# Recognition of ribosomal protein bS6 by a helical minibinder

The target was small ribosomal subunit protein bS6 from Rhodobacterales: MPLYEHVFIARQDLSNAQAEGLVEHFGTVLSDNGGKVVESEYWGVKTMAYKINKNRKGHYAFLKTDAPATAVQEMERLMRLHDDVMRVLTIKVDEHAEGPSVQMQKRDERDNRRDRRN

The starting binder had 70 residues: GEEEEVEELAKKFMRIFLKAVKKFRKNPELMFALIEYWAAAQDLKDNIEVKPLEKLVKKLEEFYEKYKNQ

The predicted pose of the binder on its target:
């Protein structure tokens, strides 16, 4: 079955719980349409690395999926229509990335440093 | 016009971006950088910002060339 990886960015004024709810919601959309979410990660609120239109921020989320193209198309369609979703990326891959993402590693490292400094 | 220029730059960006994803997908640090380039490019395209997008395409090319041999 085809493998995909997805990123979506949700508007910054959502709570973390609301953003995590979007990940669960779109995962359910995919599974309801015959796909499988292999892994999902909520990356938290991030500032874009490139400064455009003043310090833009958003909730970043990542999904690794194993799904037919029709399921992915429906999930993407709903993501693009969703009022809270600003950007959607889907990439077809030959194999999923392994291990925890760098975003989870950098988030944990930063939080630990801040806690120890305080 | 500028809208047509932005569309062509966005297509060029995506070609380089997808090549870089295929090359770097097992390196989480490089993948995070690519995703941030992508988010910036989408923003510039939507706002029809030709010069900043052209600059970003150049930066992506340089990023790819720097790391493809490492």
């Amino acid at each position: 079955m085809p493998l995909y990886e997805h990123v979506f960015i949700a508007r910054q004024d959502l709570s973390n719980a609301q953003a995590e709810g979007l990940v669960e919601h779109f995962g359910t959309v995919l599974s309801d349409n015959g796909g499988k979410v292999v892994e999902s990660e909520y990356w938290g609120v991030k500032t874009m690395a490139y400064k455009i239109n003043k310090n833009r921020k958003g909730h970043y989320a990542f999904l690794k999926t194993d799904a037919p193209a029709t399921a992915v198309q429906e999930m993407e369609r709903l993501m693009r229509l969703h009022d809270d979703v600003m950007r959607v990326l889907t990439i077809k891959v030959d194999e999923h990335a392994e291990g925890p993402s760098v975003q989870m590693q950098k988030r944990d490292e930063r939080d630990n440093r801040r806690d120890r400094r305080n | 016009g500028e809208e047509e220029e932005v569309e062509e730059l966005a297509k060029k960006f995506m070609r380089i971006f997808l090549k870089a994803v295929k090359k770097f997908r097992k390196n989480p640090e490089l993948m995070f950088a690519l995703i941030e380039y992508w988010a910036a490019a989408q923003d510039l395209k939507d706002n029809i910002e030709v010069k900043p997008l052209e600059k970003l395409v150049k930066k992506l090319e340089e990023f790819y060339e720097k790391y493809k041999n490492q």

The site on the target was a face of β-strands bearing the aliphatic Val7, Ile9, Leu89 and Ile91 and the aromatic Trp43, Tyr60 and Phe62. It also included acidic Glu5 and Glu95, basic Arg56 and Arg87, and a loop carrying Met48, Tyr50 and Ile52. The binder met it mainly through the second of three helices, with Ile35 and Trp38 lying against the strands and Asp43 and Asp46 pairing with target Arg87.

In each round, a script made replacements in the parent sequence, the best design up to that point. All structures and binding effects described here were computed, and none was measured.

## The first helix and the central helix

Round 1 combined Phe17Leu and Leu34Pro and gave a poorer predicted binder. Phe17, in the binder's first helix, had rested on target Leu89, while Leu34 had no lasting partner on the target. The variant could not be placed reliably. Proline lacks a backbone amide hydrogen and may have disrupted the central helix, although losing the aromatic ring could also have mattered.

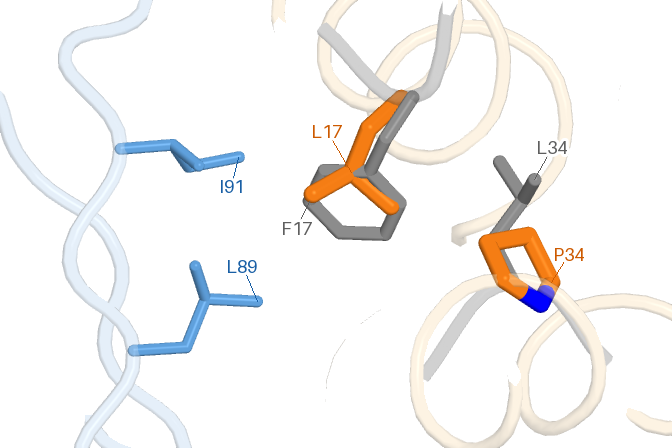
Phe17Leu and Leu34Pro, with old side chains in gray, new ones in orange, and target Leu89 and Ile91 in blue. In every panel, a dashed line is a polar contact in that particular model; only those that persist from model to model count as bonds in the text.

In round 2, Arg25Lys, Glu36Gln and Asp43His left predicted binding about the same, and the parent sequence was retained. Binder Arg25 had formed a salt bridge with target Glu5, touched Val93 and hydrogen-bonded to the Glu95 backbone; lysine paired with the Glu95 side chain instead. The new Gln36 hydrogen-bonded to target Tyr60 and the Thr47 backbone, while His43 exchanged target Ile52 and Arg87 for Tyr50. Gains and losses may have cancelled.

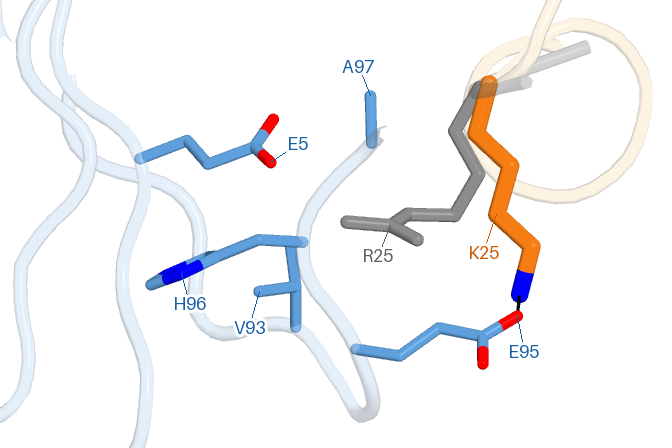
Arg25Lys with target Glu5, Val93 and Glu95.

Arg25Lys returned in round 3 with Phe32Glu and Asp43Arg, a set predicted to destabilize the complex. No dependable binding geometry emerged. Binder Phe32 had lain against target Gln103, and Asp43 had paired with target Arg87, so a lost ring and a reversed charge were both plausible causes.

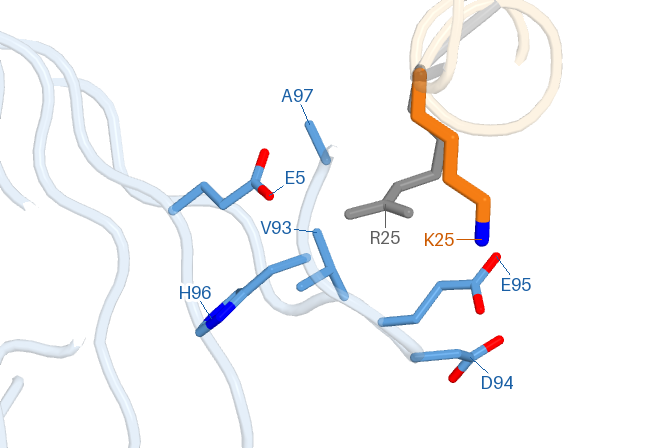
Arg25Lys, overlaid on the parent's pose, with target Glu5, Val93 and Glu95.

Round 4 paired Glu36Gln with Asp43Glu and produced a better predicted binder, which became the parent sequence. Where binder Glu36 had only grazed the target, glutamine hydrogen-bonded to the backbone of target Thr47 and met Tyr50. Glu43, one methylene longer than aspartate, formed a salt bridge with target Arg56 in place of Arg87. Binder Phe32 also gained contact with target Lys46 and Tyr60. Either replacement, or both, could have supplied the benefit.

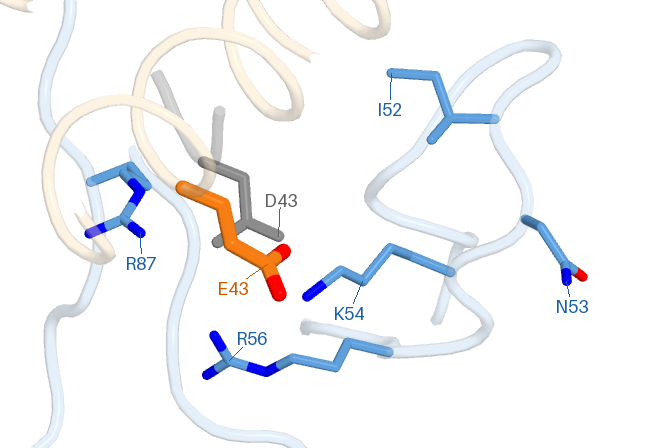
Asp43Glu with target Ile52, Arg56 and Arg87.

Phe32Glu and Glu43His, in round 5, were predicted to destabilize the complex. The binder's Phe32 ring had nestled among target Trp43, Lys46, Tyr60 and Gln103, whereas glutamate kept only a salt bridge to that lysine. Binder His43 lay against target Tyr50 and gave up the pairing with Arg56. The new salt bridge apparently did not repay these losses.

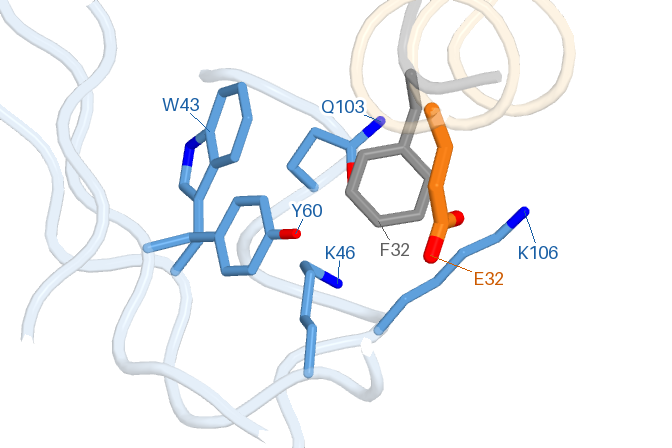
Phe32Glu with target Trp43, Lys46, Tyr60 and Gln103.

Round 6 introduced Ile35Tyr, Glu43Tyr and Asn47Asp, yielding a far poorer predicted binder with no reliable placement. Binder Ile35 had fitted against target Val7, Trp43 and Tyr60, where tyrosine may have been too bulky. Glu43Tyr also removed the charge facing target Arg56, while binder Asn47 had made no persistent contact.

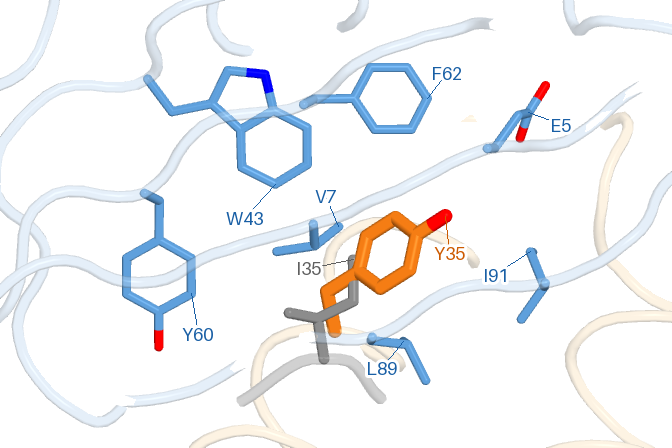
Ile35Tyr with target Val7, Trp43, Tyr60 and Phe62.

## The aromatic face and its surroundings

In round 7, Val6Ala, Met31His and Lys55Glu were predicted to stabilize the complex greatly, and all three entered the parent sequence. Met31, in the binder's central helix, had not engaged the target steadily, but histidine settled against target Trp43 and Phe62. Binder Glu55 brushed target Lys51, and position 6 stayed out of contact. Elsewhere, binder Lys26 gained packing against target Glu95 and Ala97, and binder Lys59 against target Tyr50. Histidine offered the clearest explanation, though this round did not isolate it.

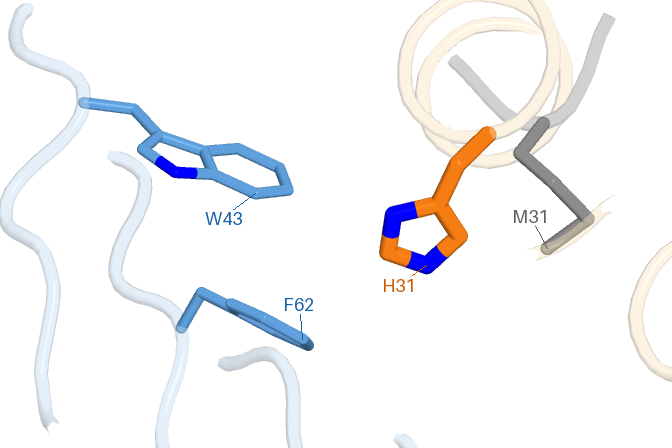
Met31His with target Trp43 and Phe62.

Phe32Ser, Gln36Val and Glu49Asp together made a far poorer predicted binder in round 8, and its position on the target was uncertain. Serine was probably too small to cover target Trp43 and Lys46 as the ring had. Valine, a weaker helix former, replaced a glutamine that lightly touched target Thr47 and Tyr60. Glu49, in a binder loop, had no steady contact to lose.

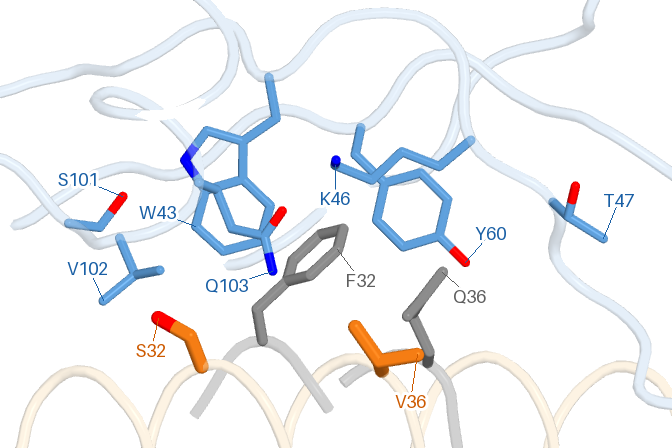
Phe32Ser and Gln36Val with target Trp43, Lys46, Thr47 and Tyr60.

Round 9 tested His31Leu alone, which was predicted to destabilize the complex severely. Leucine only skimmed target Trp43 and lost Phe62, and binder Lys26 left target Ala97. A new hydrogen bond from binder Glu49 to target Asn53 did not compensate. Hydrophobicity alone seemed insufficient here; the flat, polar imidazole probably fitted the aromatic pair better than a branched aliphatic group.

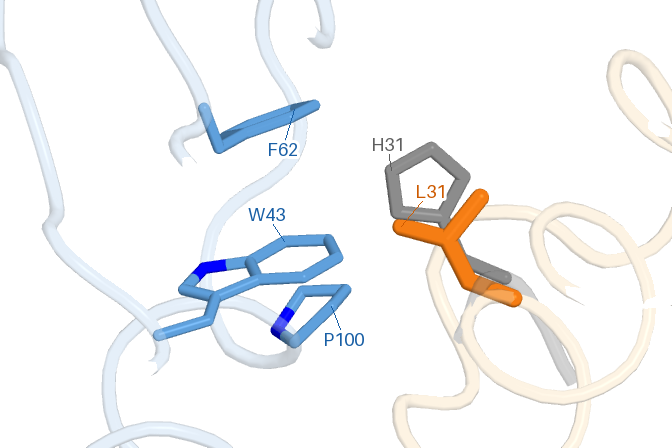
His31Leu with target Trp43, Phe62 and Pro100.

Gln42Met, the sole replacement in round 10, gave a better predicted binder and was carried forward. Both side chains reached from the central helix to target Arg87, but methionine may have suited the arginine's hydrocarbon stem better. Binder Glu55 also formed a salt bridge with target Lys51, while a backbone hydrogen bond between binder Ala40 and target Met48 disappeared, so the benefit need not have been purely local.

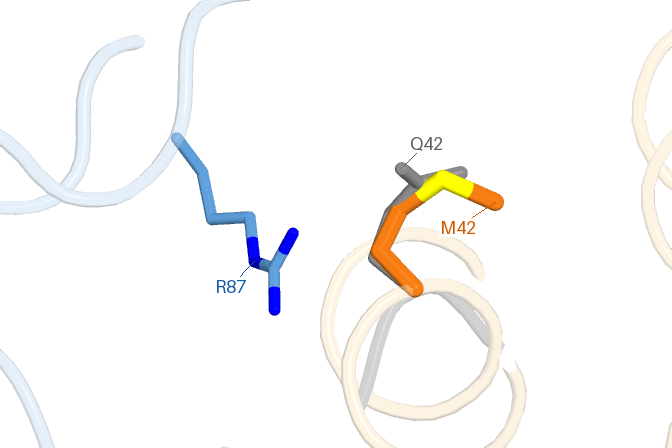
Gln42Met with target Arg87.

Glu29Lys left the predicted stability of the complex essentially unchanged in round 11 and was not adopted. Near the start of the binder's central helix, glutamate had no steady partner in this parent, and lysine made only glancing contact with target Gln103. Charge appeared to matter little at so peripheral a position.

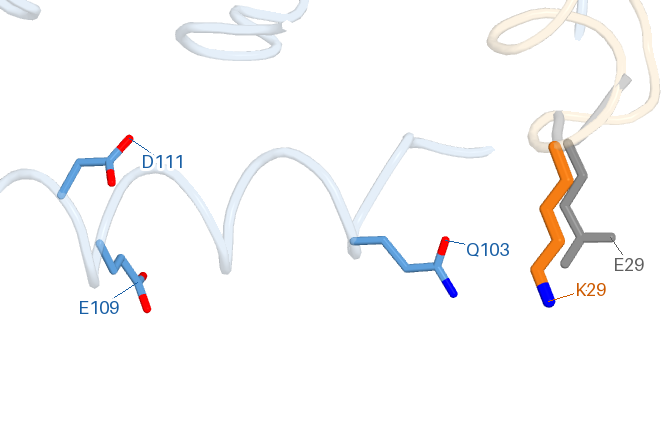
Glu29Lys with target Gln103, Glu109 and Asp111.

Round 12 brought His31Asn and Asn47Arg, and the result was a far poorer predicted binder that could not be positioned with confidence. Asparagine shares some of histidine's hydrogen-bonding ability but had no ring to offer target Trp43 and Phe62. Binder Asn47 had not engaged the target, although harm from the arginine could not be excluded.

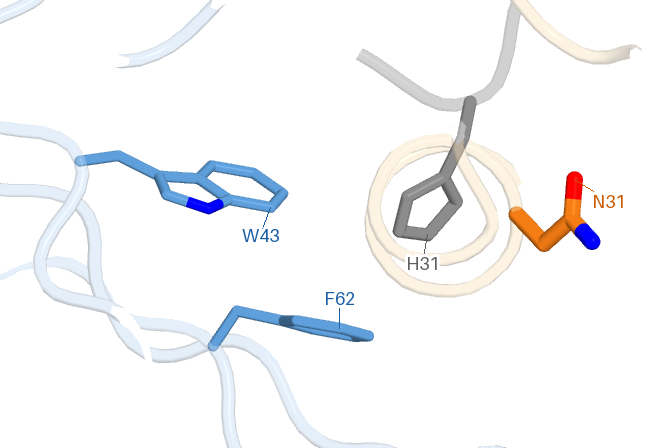
His31Asn, overlaid on the parent's pose, with target Trp43 and Phe62.

## The arginine edge and the aromatic pair

Lys26Asn, Glu43Met and Lys66Arg, in round 13, were predicted to destabilize the complex strongly. By then binder Glu43 lay against target Met48 and formed salt bridges with both Arg56 and Arg87; methionine retained only packing on Arg56. In the loop after the binder's first helix, Lys26Asn traded contacts with target Glu95 and Ala97, including a salt bridge, for a hydrogen bond to the Glu98 backbone. Binder position 66 remained unengaged. Lost charge pairing at either location could have been responsible.

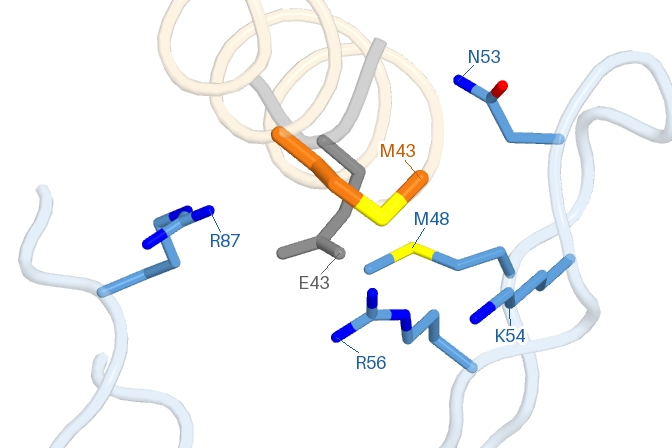
Glu43Met with target Met48, Arg56 and Arg87.

In round 14, His31Met restored the starting residue and made a far poorer predicted binder. Contact with target Trp43 and Phe62 vanished and the binder shifted, its Lys22 leaving target Ile91 and its Lys26 losing packing on target Glu95 and Ala97. This single reversal supported histidine as a major source of the gain in round 7, perhaps because it steadied the whole binder's orientation.

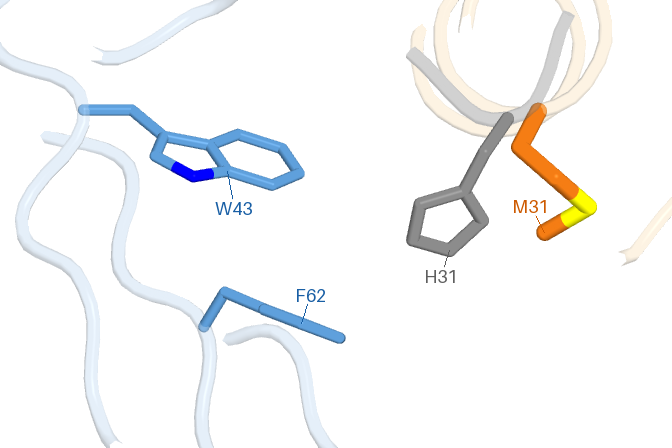
His31Met with target Trp43 and Phe62.

Round 15 joined Gln36Ile to Glu43Arg, with a large predicted destabilization of the complex. Isoleucine rested on target Tyr60, which glutamine had only grazed. Binder Arg43 hydrogen-bonded to the backbone of target Lys54, but it forfeited the glutamate's salt bridges and brought a positive charge close to target Arg56. Turning attraction into repulsion was the likelier cause.

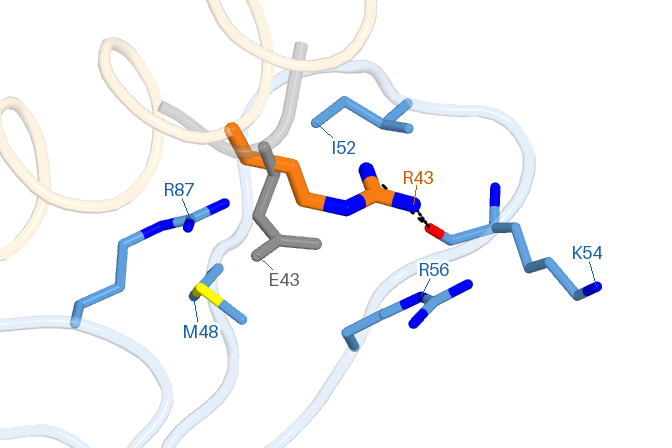
Glu43Arg with target Lys54, Arg56 and Arg87.

With Glu29Lys, Glu43Gln and Leu56Met, round 16 yielded a poorer predicted binder. Binder Gln43 touched target Lys51 and Ile52 and hydrogen-bonded to Arg87, probably a weak substitute for the salt bridges. In the binder's third helix, Met56 met target Tyr50 more loosely than leucine had, while binder Lys29 just reached target Val102. Contacts were also gained and lost elsewhere, with binder Ala39 parting from target Met48 and Tyr60.

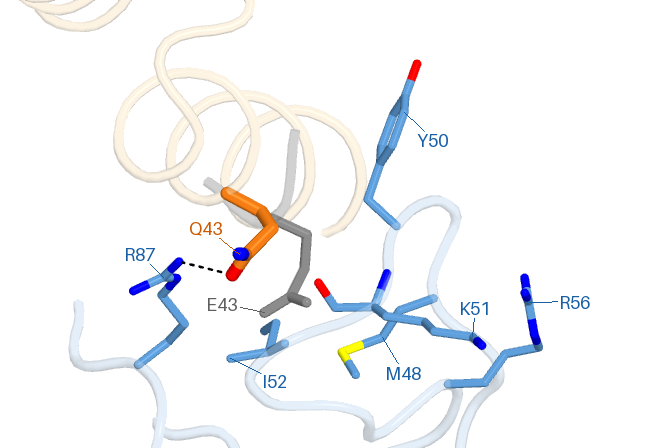
Glu43Gln with target Lys51, Ile52, Arg56 and Arg87.

Val21Ile, Glu29Lys and Glu43Gln were predicted to destabilize the complex in round 17. Binder position 21 kept its contact with target Ile91, and position 29 stayed free. Glutamine merely skirted target Met48, Tyr50, Arg56 and Arg87. Because it is nearly the size of glutamate, the missing charge seemed the best explanation, although the accompanying replacements left room for doubt.

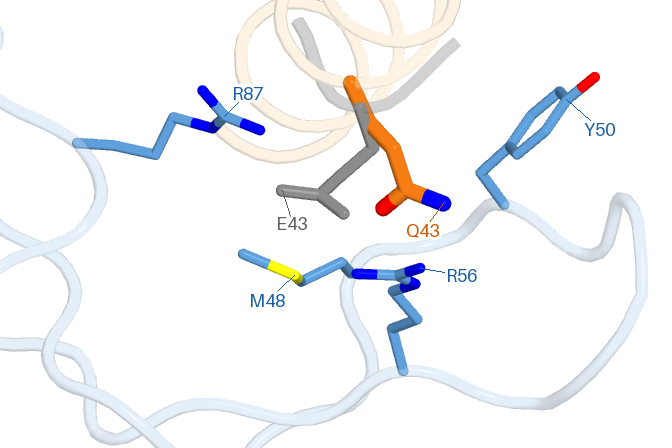
Glu43Gln with target Met48, Tyr50, Arg56 and Arg87.

Round 18 examined Glu43His by itself and gave a far poorer predicted binder. Histidine still touched and hydrogen-bonded to target Arg56, but the salt bridges were gone, as were neighbouring contacts with target Tyr50, Ile52 and Tyr60. The same residue had been tolerated in round 2, but there it replaced aspartate amid other changes. Glutamate's combination of charge and reach thus appeared important.

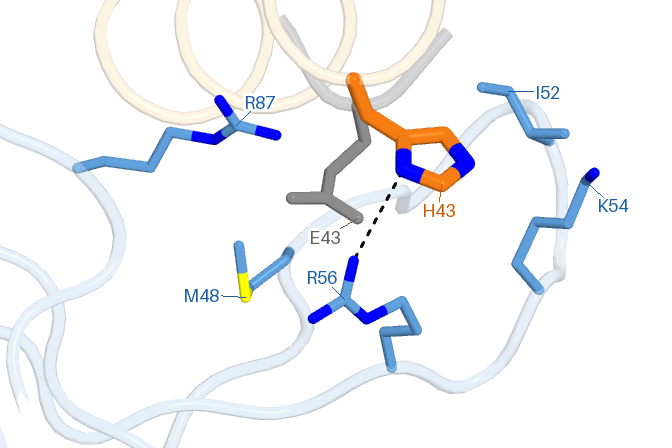
Glu43His with target Met48, Arg56 and Arg87.

In round 19, His31Met and Pro52Ala were predicted to destabilize the complex greatly. Methionine again failed to engage target Trp43 and Phe62, and binder Lys22 and Lys26 lost the same packing as in round 14. Alanine, in the binder's third helix, gave up proline's faint contact with target Tyr50. The missing histidine was probably enough to explain the outcome.

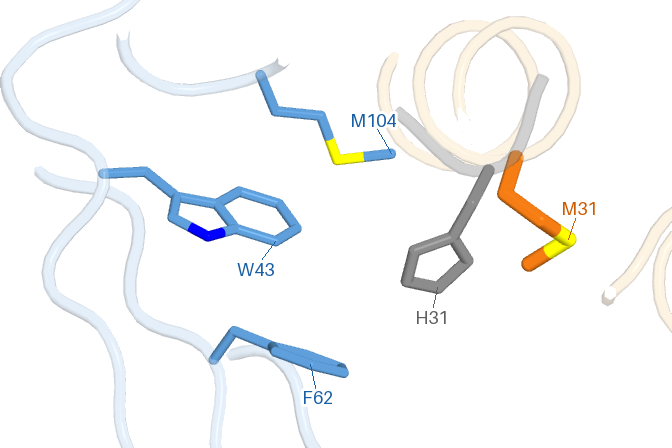
His31Met with target Trp43, Phe62 and Met104.

## The assembled interface

The best design arose in round 10 and was a far better predicted binder than the starting one. It carried Val6Ala, Met31His, Glu36Gln, Gln42Met, Asp43Glu and Lys55Glu.

Its sequence was: GEEEEAEELAKKFMRIFLKAVKKFRKNPELHFALIQYWAAAMELKDNIEVKPLEELVKKLEEFYEKYKNQ

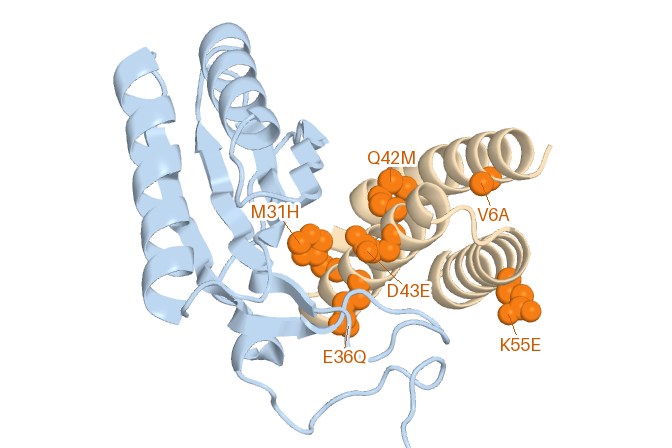
The final complex, with the target in pale blue, the binder in pale orange and side chains that differ from the start as orange spheres.

The predictions favored a central helix that covered the target's hydrophobic strands and matched the charges beside them. The firmest evidence concerned histidine at binder position 31, against target Trp43 and Phe62, and glutamate at binder position 43, between target Arg56 and Arg87. Methionine was preferred to glutamine at binder position 42, alongside target Arg87.

Support for a phenyl ring at binder position 32, a compact hydrophobic residue at 35 and glutamine at 36 came only from combined replacements. Binder Trp38, on target Ile9 and Leu89, and binder Asp46, paired with target Arg87, were never varied. On the flanks, binder Phe17, Val21 and Leu56 supplied nonpolar contacts, while binder Arg25, Lys26 and Glu55 complemented target Glu5, Glu95 and Lys51, respectively.

The predictions disfavored leucine or methionine at binder position 31 and neutral or positive replacements for Glu43. Less conclusively, they argued against asparagine at 31, small or acidic residues at 32, tyrosine at 35 and proline in the middle of the central helix.